# Nanobody variants against a MORN repeat protein

The target is a MORN repeat protein from Flavobacteriaceae.

Target sequence: MKFVVFISILFFVSCKINRTNKGIAVGKWKYVSGTTSERLVITGKYDRKGREKGVWKYYRNDTLFRSEKYFYPYSADVLFHKNGKVSEIGKSFTSQNKWTKTGTWYYFNEHEKLTDSITFEN

Starting nanobody, numbered sequentially along the chain: DVQLVESGGGLVQAGGSLRLSCAASGFTFSNNFMYWGRQAPGKGREWVSFINDDGSQTAYASSVKGRFTISRDNAKNTLYLQMNNLKPEDTALYYCAKRDAYMGTPDEDSWGQGTQVTVSS

Co-folded model of the target and the binder:
């Protein structure tokens, strides 16, 4: 009796992130990849249909280098230099698991001076 | 060991054409976005053209659009730039560059040594 209740409590404690529902990723997710010296961490959320939602963040060795804000199937994207200043700003479109740049992308040097723009036509 | 080797530069008269090549090795070419840049003497670097990993998306600087065509052959690990109707303003060192499509960071692009293009009037 006591051990059955204890076992049930252990199951409730075990799953807060990286959940699936019938094979579809849902809720908060954290991806960790690479070696101890070249660590990649990606965090974000999925909706109930497995589509990206909210803000997704990408870290290389604990330094943020990319942030995406989703309005599925579109995202507003910002990339950063190692010094934390903005390097790139633009929009992307997601279809069939293919991520594609769209609209005008703006590029900045490490002193935040605009250096280039690229217009992607779809 | 990543290597990007440009070739096909030279001296050409205005209105002429050149085809640049960039031979790639030491990485999975088909997983990378590729681009051409150029640098004229005493000037900063200027991006010229972009192509995604499978070649389905391309982009051009306004100064070269309609005259230059980027392409890639993933079976040969080679990037190309066809340059038509060349102008004296196109005179520069042309280099190719790469960024990993999925995991590339802005400050970790690899660059070639470049090939000189000189357009005389």
């Amino acid at each position: 009796m006591k051990f059955v209740v204890f076992i049930s409590i252990l199951f409730f404690v075990s799953c807060k992130i990286n959940r699936t529902n019938k094979g579809i990723a849902v809720g908060k997710w954290k991806y960790v990849s690479g070696t101890t010296s070249e660590r990649l961490v990606i965090t974000g959320k999925y909706d109930r249909k497995g589509r990206e939602k909210g803000v997704w963040k990408y870290y290389r060795n604990d330094t943020l280098f990319r942030s995406e804000k989703y309005f599925y199937p579109y995202s507003a994207d910002v990339l950063f230099h190692k010094n934390g200043k903005v390097s790139e700003i633009g929009k992307s479109f997601t279809s069939q698991n293919k991520w594609t740049k769209t609209g005008t992308w703006y590029y900045f040097n490490e002193h935040e001076k605009l250096t280039d723009s690229i217009t992607f036509e779809n | 060991d990543v290597q990007l080797v440009e070739s096909g530069g030279g001296l050409v008269q205005a209105g002429g054409s050149l085809r640049l090549s960039c031979a790639a090795s030491g990485f999975t070419f088909s997983n990378n976005f590729m681009y051409w840049g150029r640098q004229a003497p005493g000037k900063g670097r200027e991006w010229v053209s972009f192509i995604n990993d499978d070649g389905s998306q391309t982009a051009y600087a306004s100064s070269v659009k309609g005259r230059f065509t980027i392409s890639r052959d993933n079976a040969k690990n080679t990037l190309y730039l066809q340059m038509n109707n060349l102008k004296p303003e196109d005179t520069a060192l042309y280099y190719c560059a790469k960024r990993d499509a999925y995991m590339g960071t802005p400050d970790e692009d690899s660059w070639g040594q470049g090939t000189q293009v000189t357009v005389s009037s």

Every structure and effect on binding here is a computer model's prediction, not a measurement.

## F50D

Problem: The binder's F50, in CDR2, rests against target F120. What happens when it becomes aspartate?

Solution: The mutation is predicted to be severely damaging, and the variant cannot be placed reliably on the target. A small, charged group is probably a poor partner for the nonpolar ring. The starting design remains the template, the best so far and the base for each new variant.

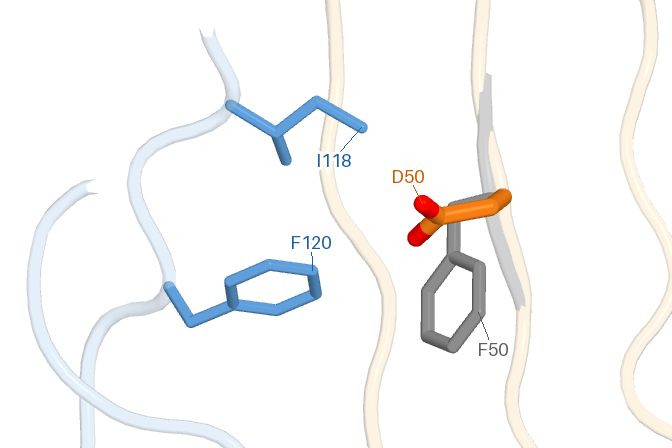
F50D laid onto the template's pose by target I118 and F120, with the old side chain gray, the new one orange and target residues blue. The close-ups each come from a single predicted structure, whose polar contacts are dashed; a bond that most other predictions lack is treated as absent in the text.

## E108D

Problem: In CDR3, binder E108 forms salt bridges with target R60 and K82. How does a shorter acid fare?

Solution: It is expected to help, and E108D enters the template. D108 keeps only the bridge to K82, so the contacts alone don't explain the gain.

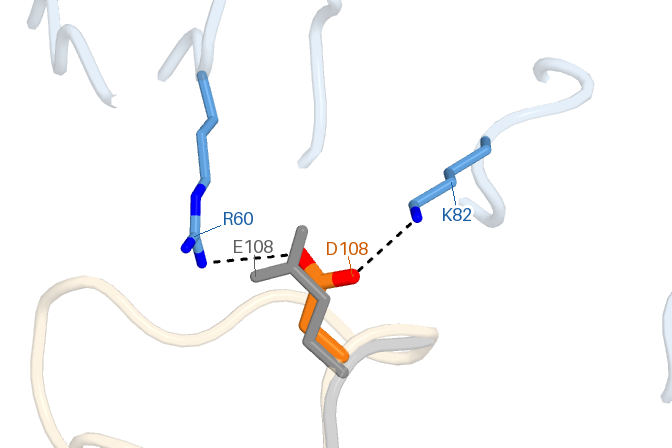
E108D with target R60 and K82.

## D107T

Problem: Binder D107 hydrogen-bonds to target H81 and the K82 backbone, but lies near the target's negatively charged E110. What does a neutral threonine do here?

Solution: D107T is expected to hurt badly, leaving no dependable binding mode. Aspartate's hydrogen bonds may be worth more than relief from charge repulsion.

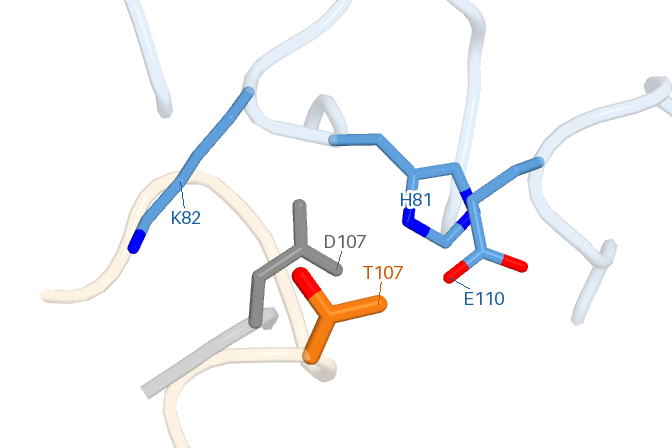
D107T laid onto the template's pose near target H81, K82 and E110.

## D107Q

Problem: Glutamine offers a longer, unbranched arm ending in an amide. Can it take over binder D107's bonds to target H81 and K82?

Solution: This too is predicted to be very damaging, and the binder's placement becomes uncertain. Both replacements suggest that the site needs aspartate's charge, its geometry, or both.

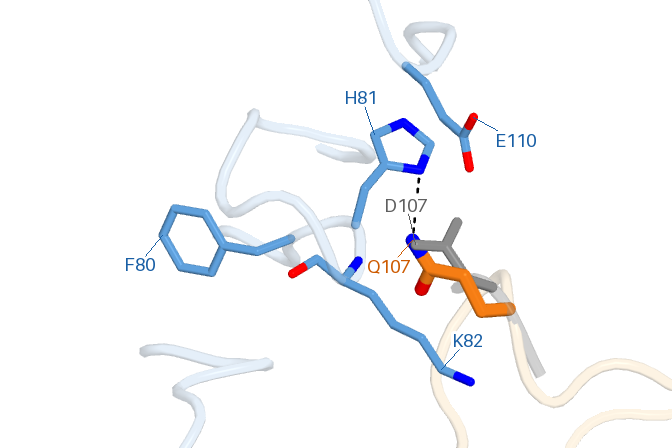
D107Q with target F80, H81, K82 and E110.

## A101S

Problem: Binder A101, in CDR3, only grazes target R66. What does adding a hydroxyl do?

Solution: Serine is expected to hurt, and no convincing complex emerges. So slight an original contact offers little explanation.

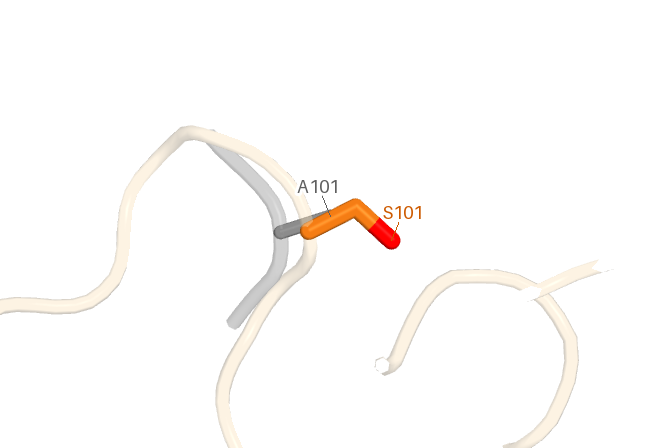
A101S, with no target residue close enough to be drawn.

## R99N

Problem: The binder's R99, also in CDR3, makes a salt bridge with target E88. Can asparagine fill the role?

Solution: The prediction is heavy damage, with no settled position for the binder. Asparagine is neutral and much shorter, so it presumably cannot replace the ion pair.

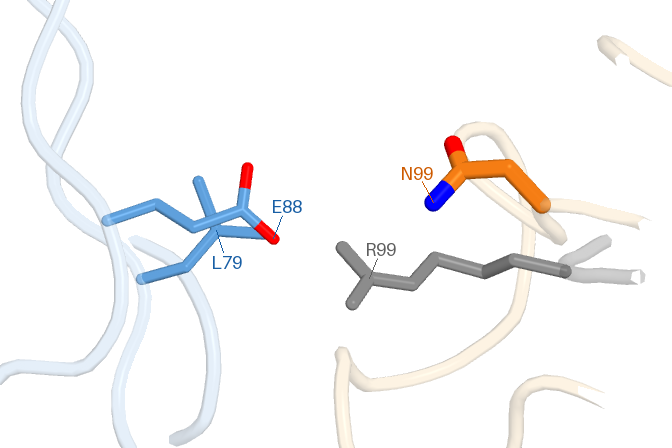
R99N with target L79 and E88.

## T105A

Problem: Binder T105 lies against target R60 and F65. What follows from trimming this CDR3 side chain to a methyl group?

Solution: T105A is predicted to be advantageous and is carried forward. A105 still meets F65 but gives up the packing with R60. A small, nonpolar group may sit more comfortably beside the ring than a branched, polar one.

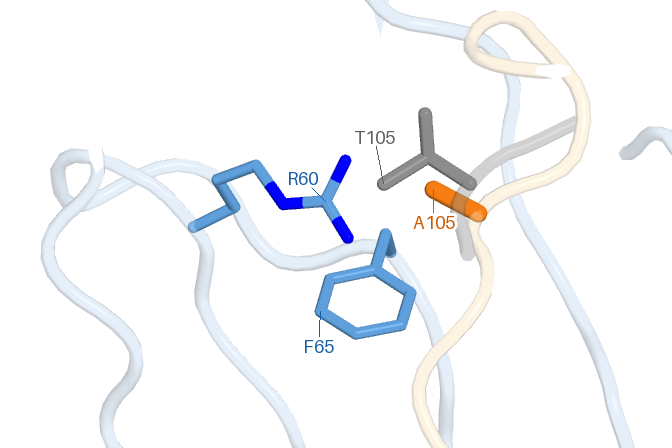
T105A with target R60 and F65.

## R99S

Problem: In the updated template, binder R99 still pairs with target E88. How does serine's small hydroxyl compare?

Solution: It is expected to hurt greatly, and the modelled complex is unreliable. As with asparagine, the likely cause is the loss of a positive charge that can reach E88.

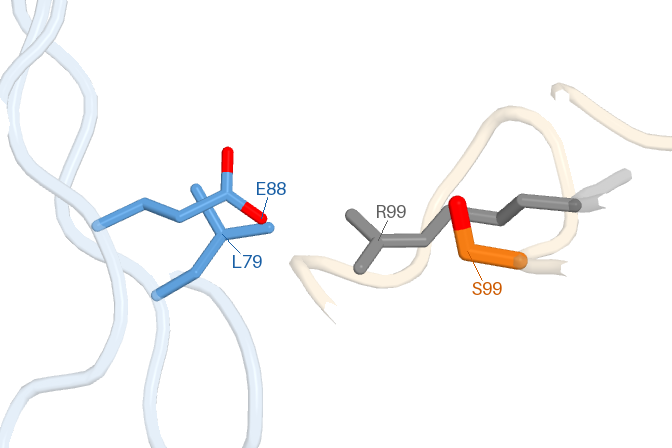
R99S with target L79 and E88.

## S56Q

Problem: Binder S56, in CDR2, brushes target K98 in the current template. Does a longer polar side chain change anything?

Solution: Glutamine is predicted to be tolerated, with no clear gain, so serine stays. Q56 finds no consistent partner on the target, suggesting that this position contributes little.

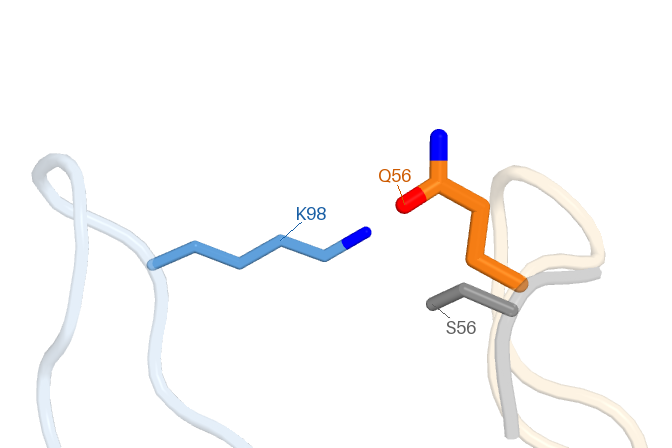
S56Q with target K98.

## M103Y

Problem: In CDR3, binder M103 touches target L40 and I42, while its backbone hydrogen-bonds to target R60. How does an aromatic ring fit?

Solution: Tyrosine is expected to help, and M103Y joins the template. Y103 keeps those contacts and adds target Y58, probably covering the hydrophobic patch more fully. Elsewhere, binder W47 gains contact with target Y107, while binder E46 comes near the like charge of target D116.

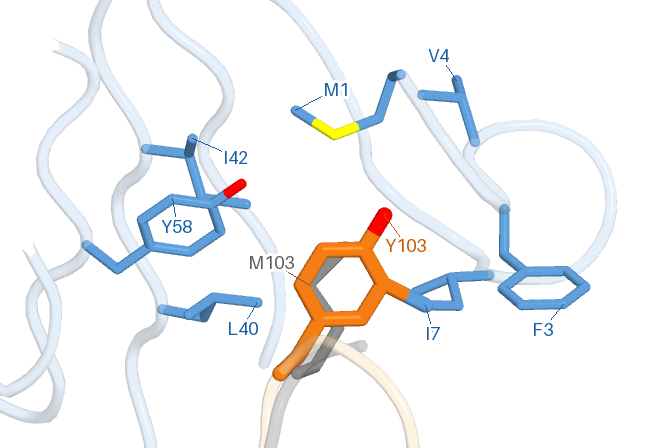
M103Y with nearby target residues, including L40, I42 and Y58.

## A59T

Problem: The methyl group of binder A59, in CDR2, sits against target F120. What if it grows into threonine?

Solution: A59T is predicted to be highly damaging and yields no trustworthy arrangement of the two proteins. The branched side chain may be too bulky this close to the target strand.

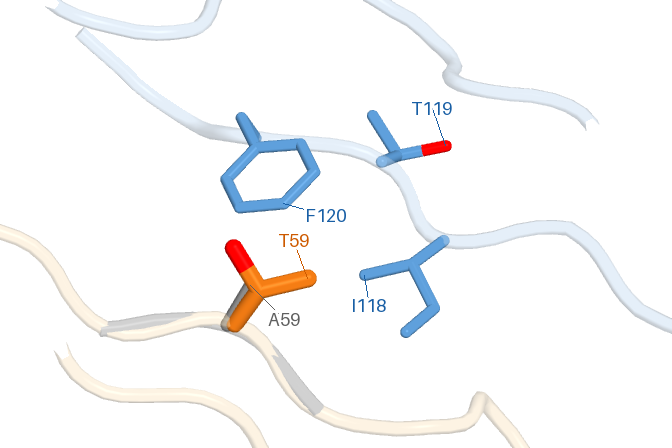
A59T laid onto the template's pose by target I118, T119 and F120.

## A59G

Problem: Glycine removes the methyl with which binder A59 meets target F120. What is the effect of having no side chain?

Solution: The mutation is expected to help and becomes part of the template. G59 only skims target I118, T119 and F120, but packing appears elsewhere: binder Y35 on target I118, binder Q57 on target T100, and binder E46 on target D116, whose charges are no longer close. Together with threonine's result, this suggests that less bulk lets the surrounding surfaces settle together.

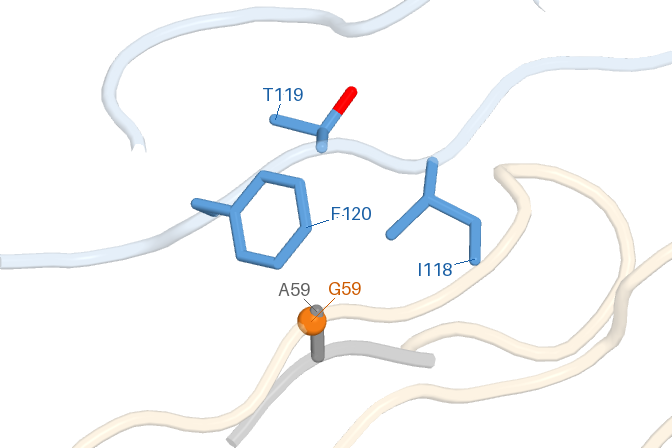
A59G with target I118, T119 and F120.

## D108S

Problem: Binder D108 holds a salt bridge to target K82. What happens with an uncharged serine?

Solution: D108S is predicted to be roughly neutral, and the template keeps aspartate. S108 has no lasting target contact, and binder W47 loses a backbone hydrogen bond to target D116. The salt bridge therefore seems dispensable.

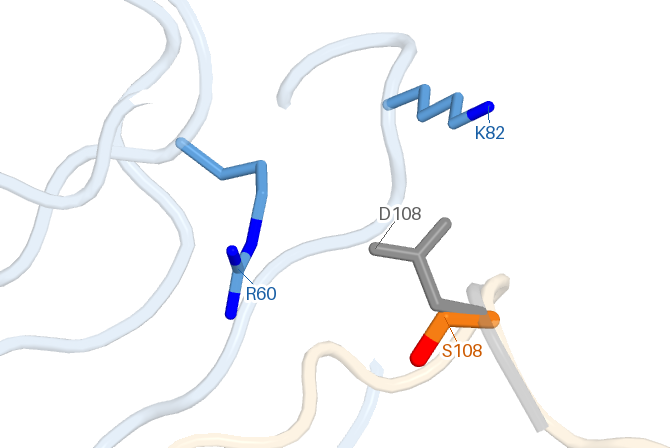
D108S with target R60 and K82.

## Y103K

Problem: Binder Y103 covers target L40, I42 and Y58. Can lysine's long, flexible chain do the same job?

Solution: Lysine is expected to hurt, so tyrosine stays. K103 retains L40 and the backbone bond to target R60 but loses I42 and Y58. Binder D108 gains a salt bridge to R60, while binder W47 loses its backbone bond to target D116. A slim, charged side chain probably suits this patch less well than a broad ring.

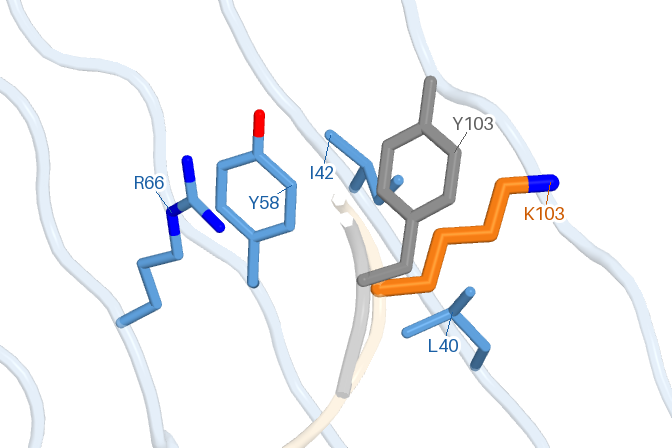
Y103K with target L40, I42, Y58 and R66.

## Y102I

Problem: The neighboring binder residue, Y102, leans on target W99, hydrogen-bonds to target K98 and bonds through its backbone to target R66. How does isoleucine compare?

Solution: The swap is predicted to be damaging. I102 keeps only a faint contact with R66, so the ring and hydroxyl likely matter. The effects spread along CDR3: binder Y103 loses target I42, binder P106 trades target F65 for F80, and binder D108 gains a bridge to target R60.

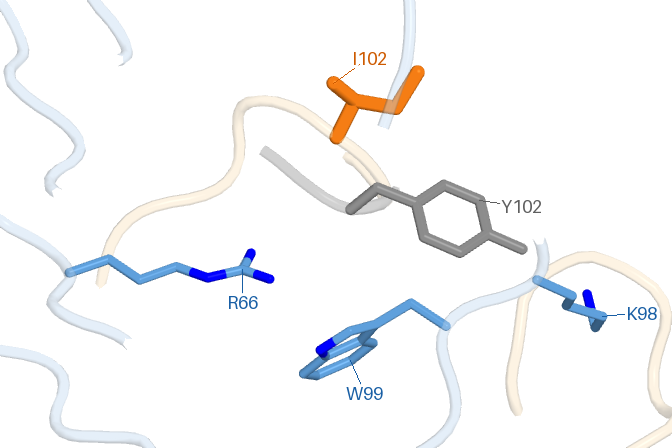
Y102I with target R66, K98 and W99.

## Q57T

Problem: In CDR2, binder Q57 contacts target T100, K101 and F120, with hydrogen bonds to the target's N122 and K101 backbone. What does shortening it to threonine do?

Solution: Predicted binding is about unchanged, and glutamine is retained. T57 keeps only the contact with T100, and binder Y35 no longer packs against target I118. The contacts don't explain why these losses cost so little.

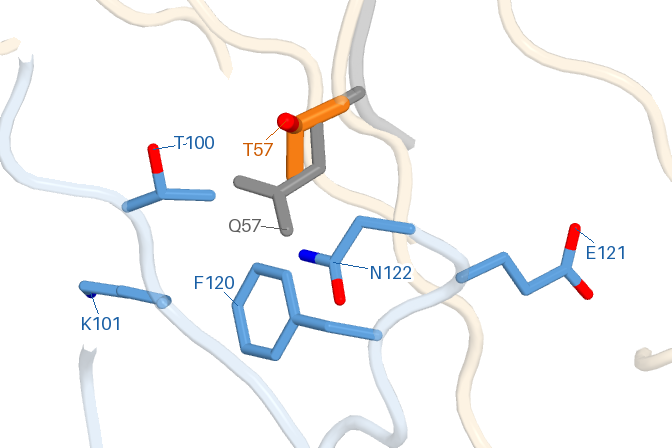
Q57T with target T100, K101, F120, E121 and N122.

## T58I

Problem: Binder T58 makes only glancing contact with target T119, F120 and E121. Does a more hydrophobic residue matter here?

Solution: Isoleucine is expected to neither help nor hurt, and is not adopted. The same light contacts persist, probably because the side chain is little involved in the interface.

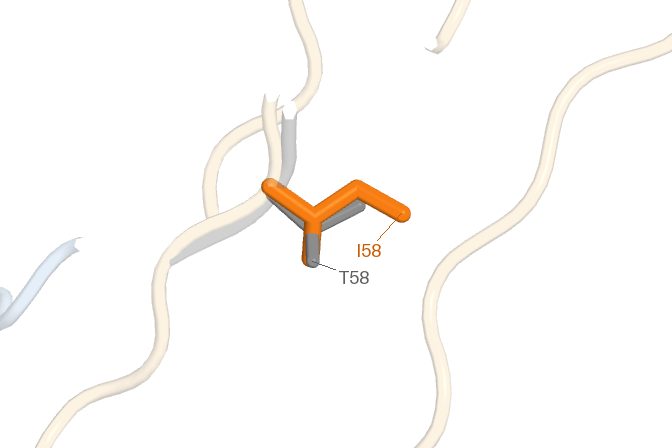
T58I, with no target residue near enough to be drawn.

## A59G/M103Y/T105A/E108D

The best design of the series carries these four mutations and is predicted to bind far better than the starting nanobody.

Final sequence: DVQLVESGGGLVQAGGSLRLSCAASGFTFSNNFMYWGRQAPGKGREWVSFINDDGSQTGYASSVKGRFTISRDNAKNTLYLQMNNLKPEDTALYYCAKRDAYYGAPDDDSWGQGTQVTVSS

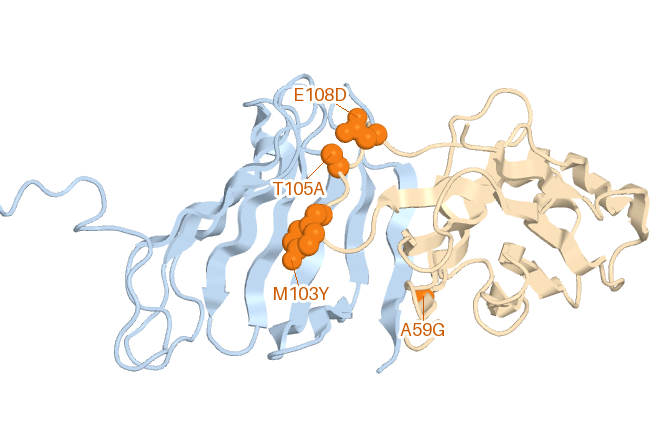
The final complex, with the target pale blue, the binder pale orange and the side chains that differ from the start as orange spheres.

## What this target wants from a binder

The predictions favor keeping two charged anchors in the binder's CDR3: R99, which reaches target E88, and D107, which hydrogen-bonds to the target's H81 and K82 loop. Every neutral replacement tried at either is expected to hurt severely.

They also favor aromatic rings, with binder F50 against target F120, binder Y102 against target W99 and K98, and binder Y103 across target L40, I42 and Y58. Aspartate at 50, isoleucine at 102 and lysine at 103 are all predicted to be damaging.

Elsewhere on the binder, the modelled preference is for small residues: glycine at 59, and alanine at 101 and 105. Threonine at 59 is especially disfavored. Position 108 does better with aspartate than glutamate, and since serine does about as well, shortness may matter more than charge. Positions 56, 57 and 58 each tolerate the one substitution tried, even the well-connected Q57, so a residue's contacts are an imperfect guide to its predicted importance.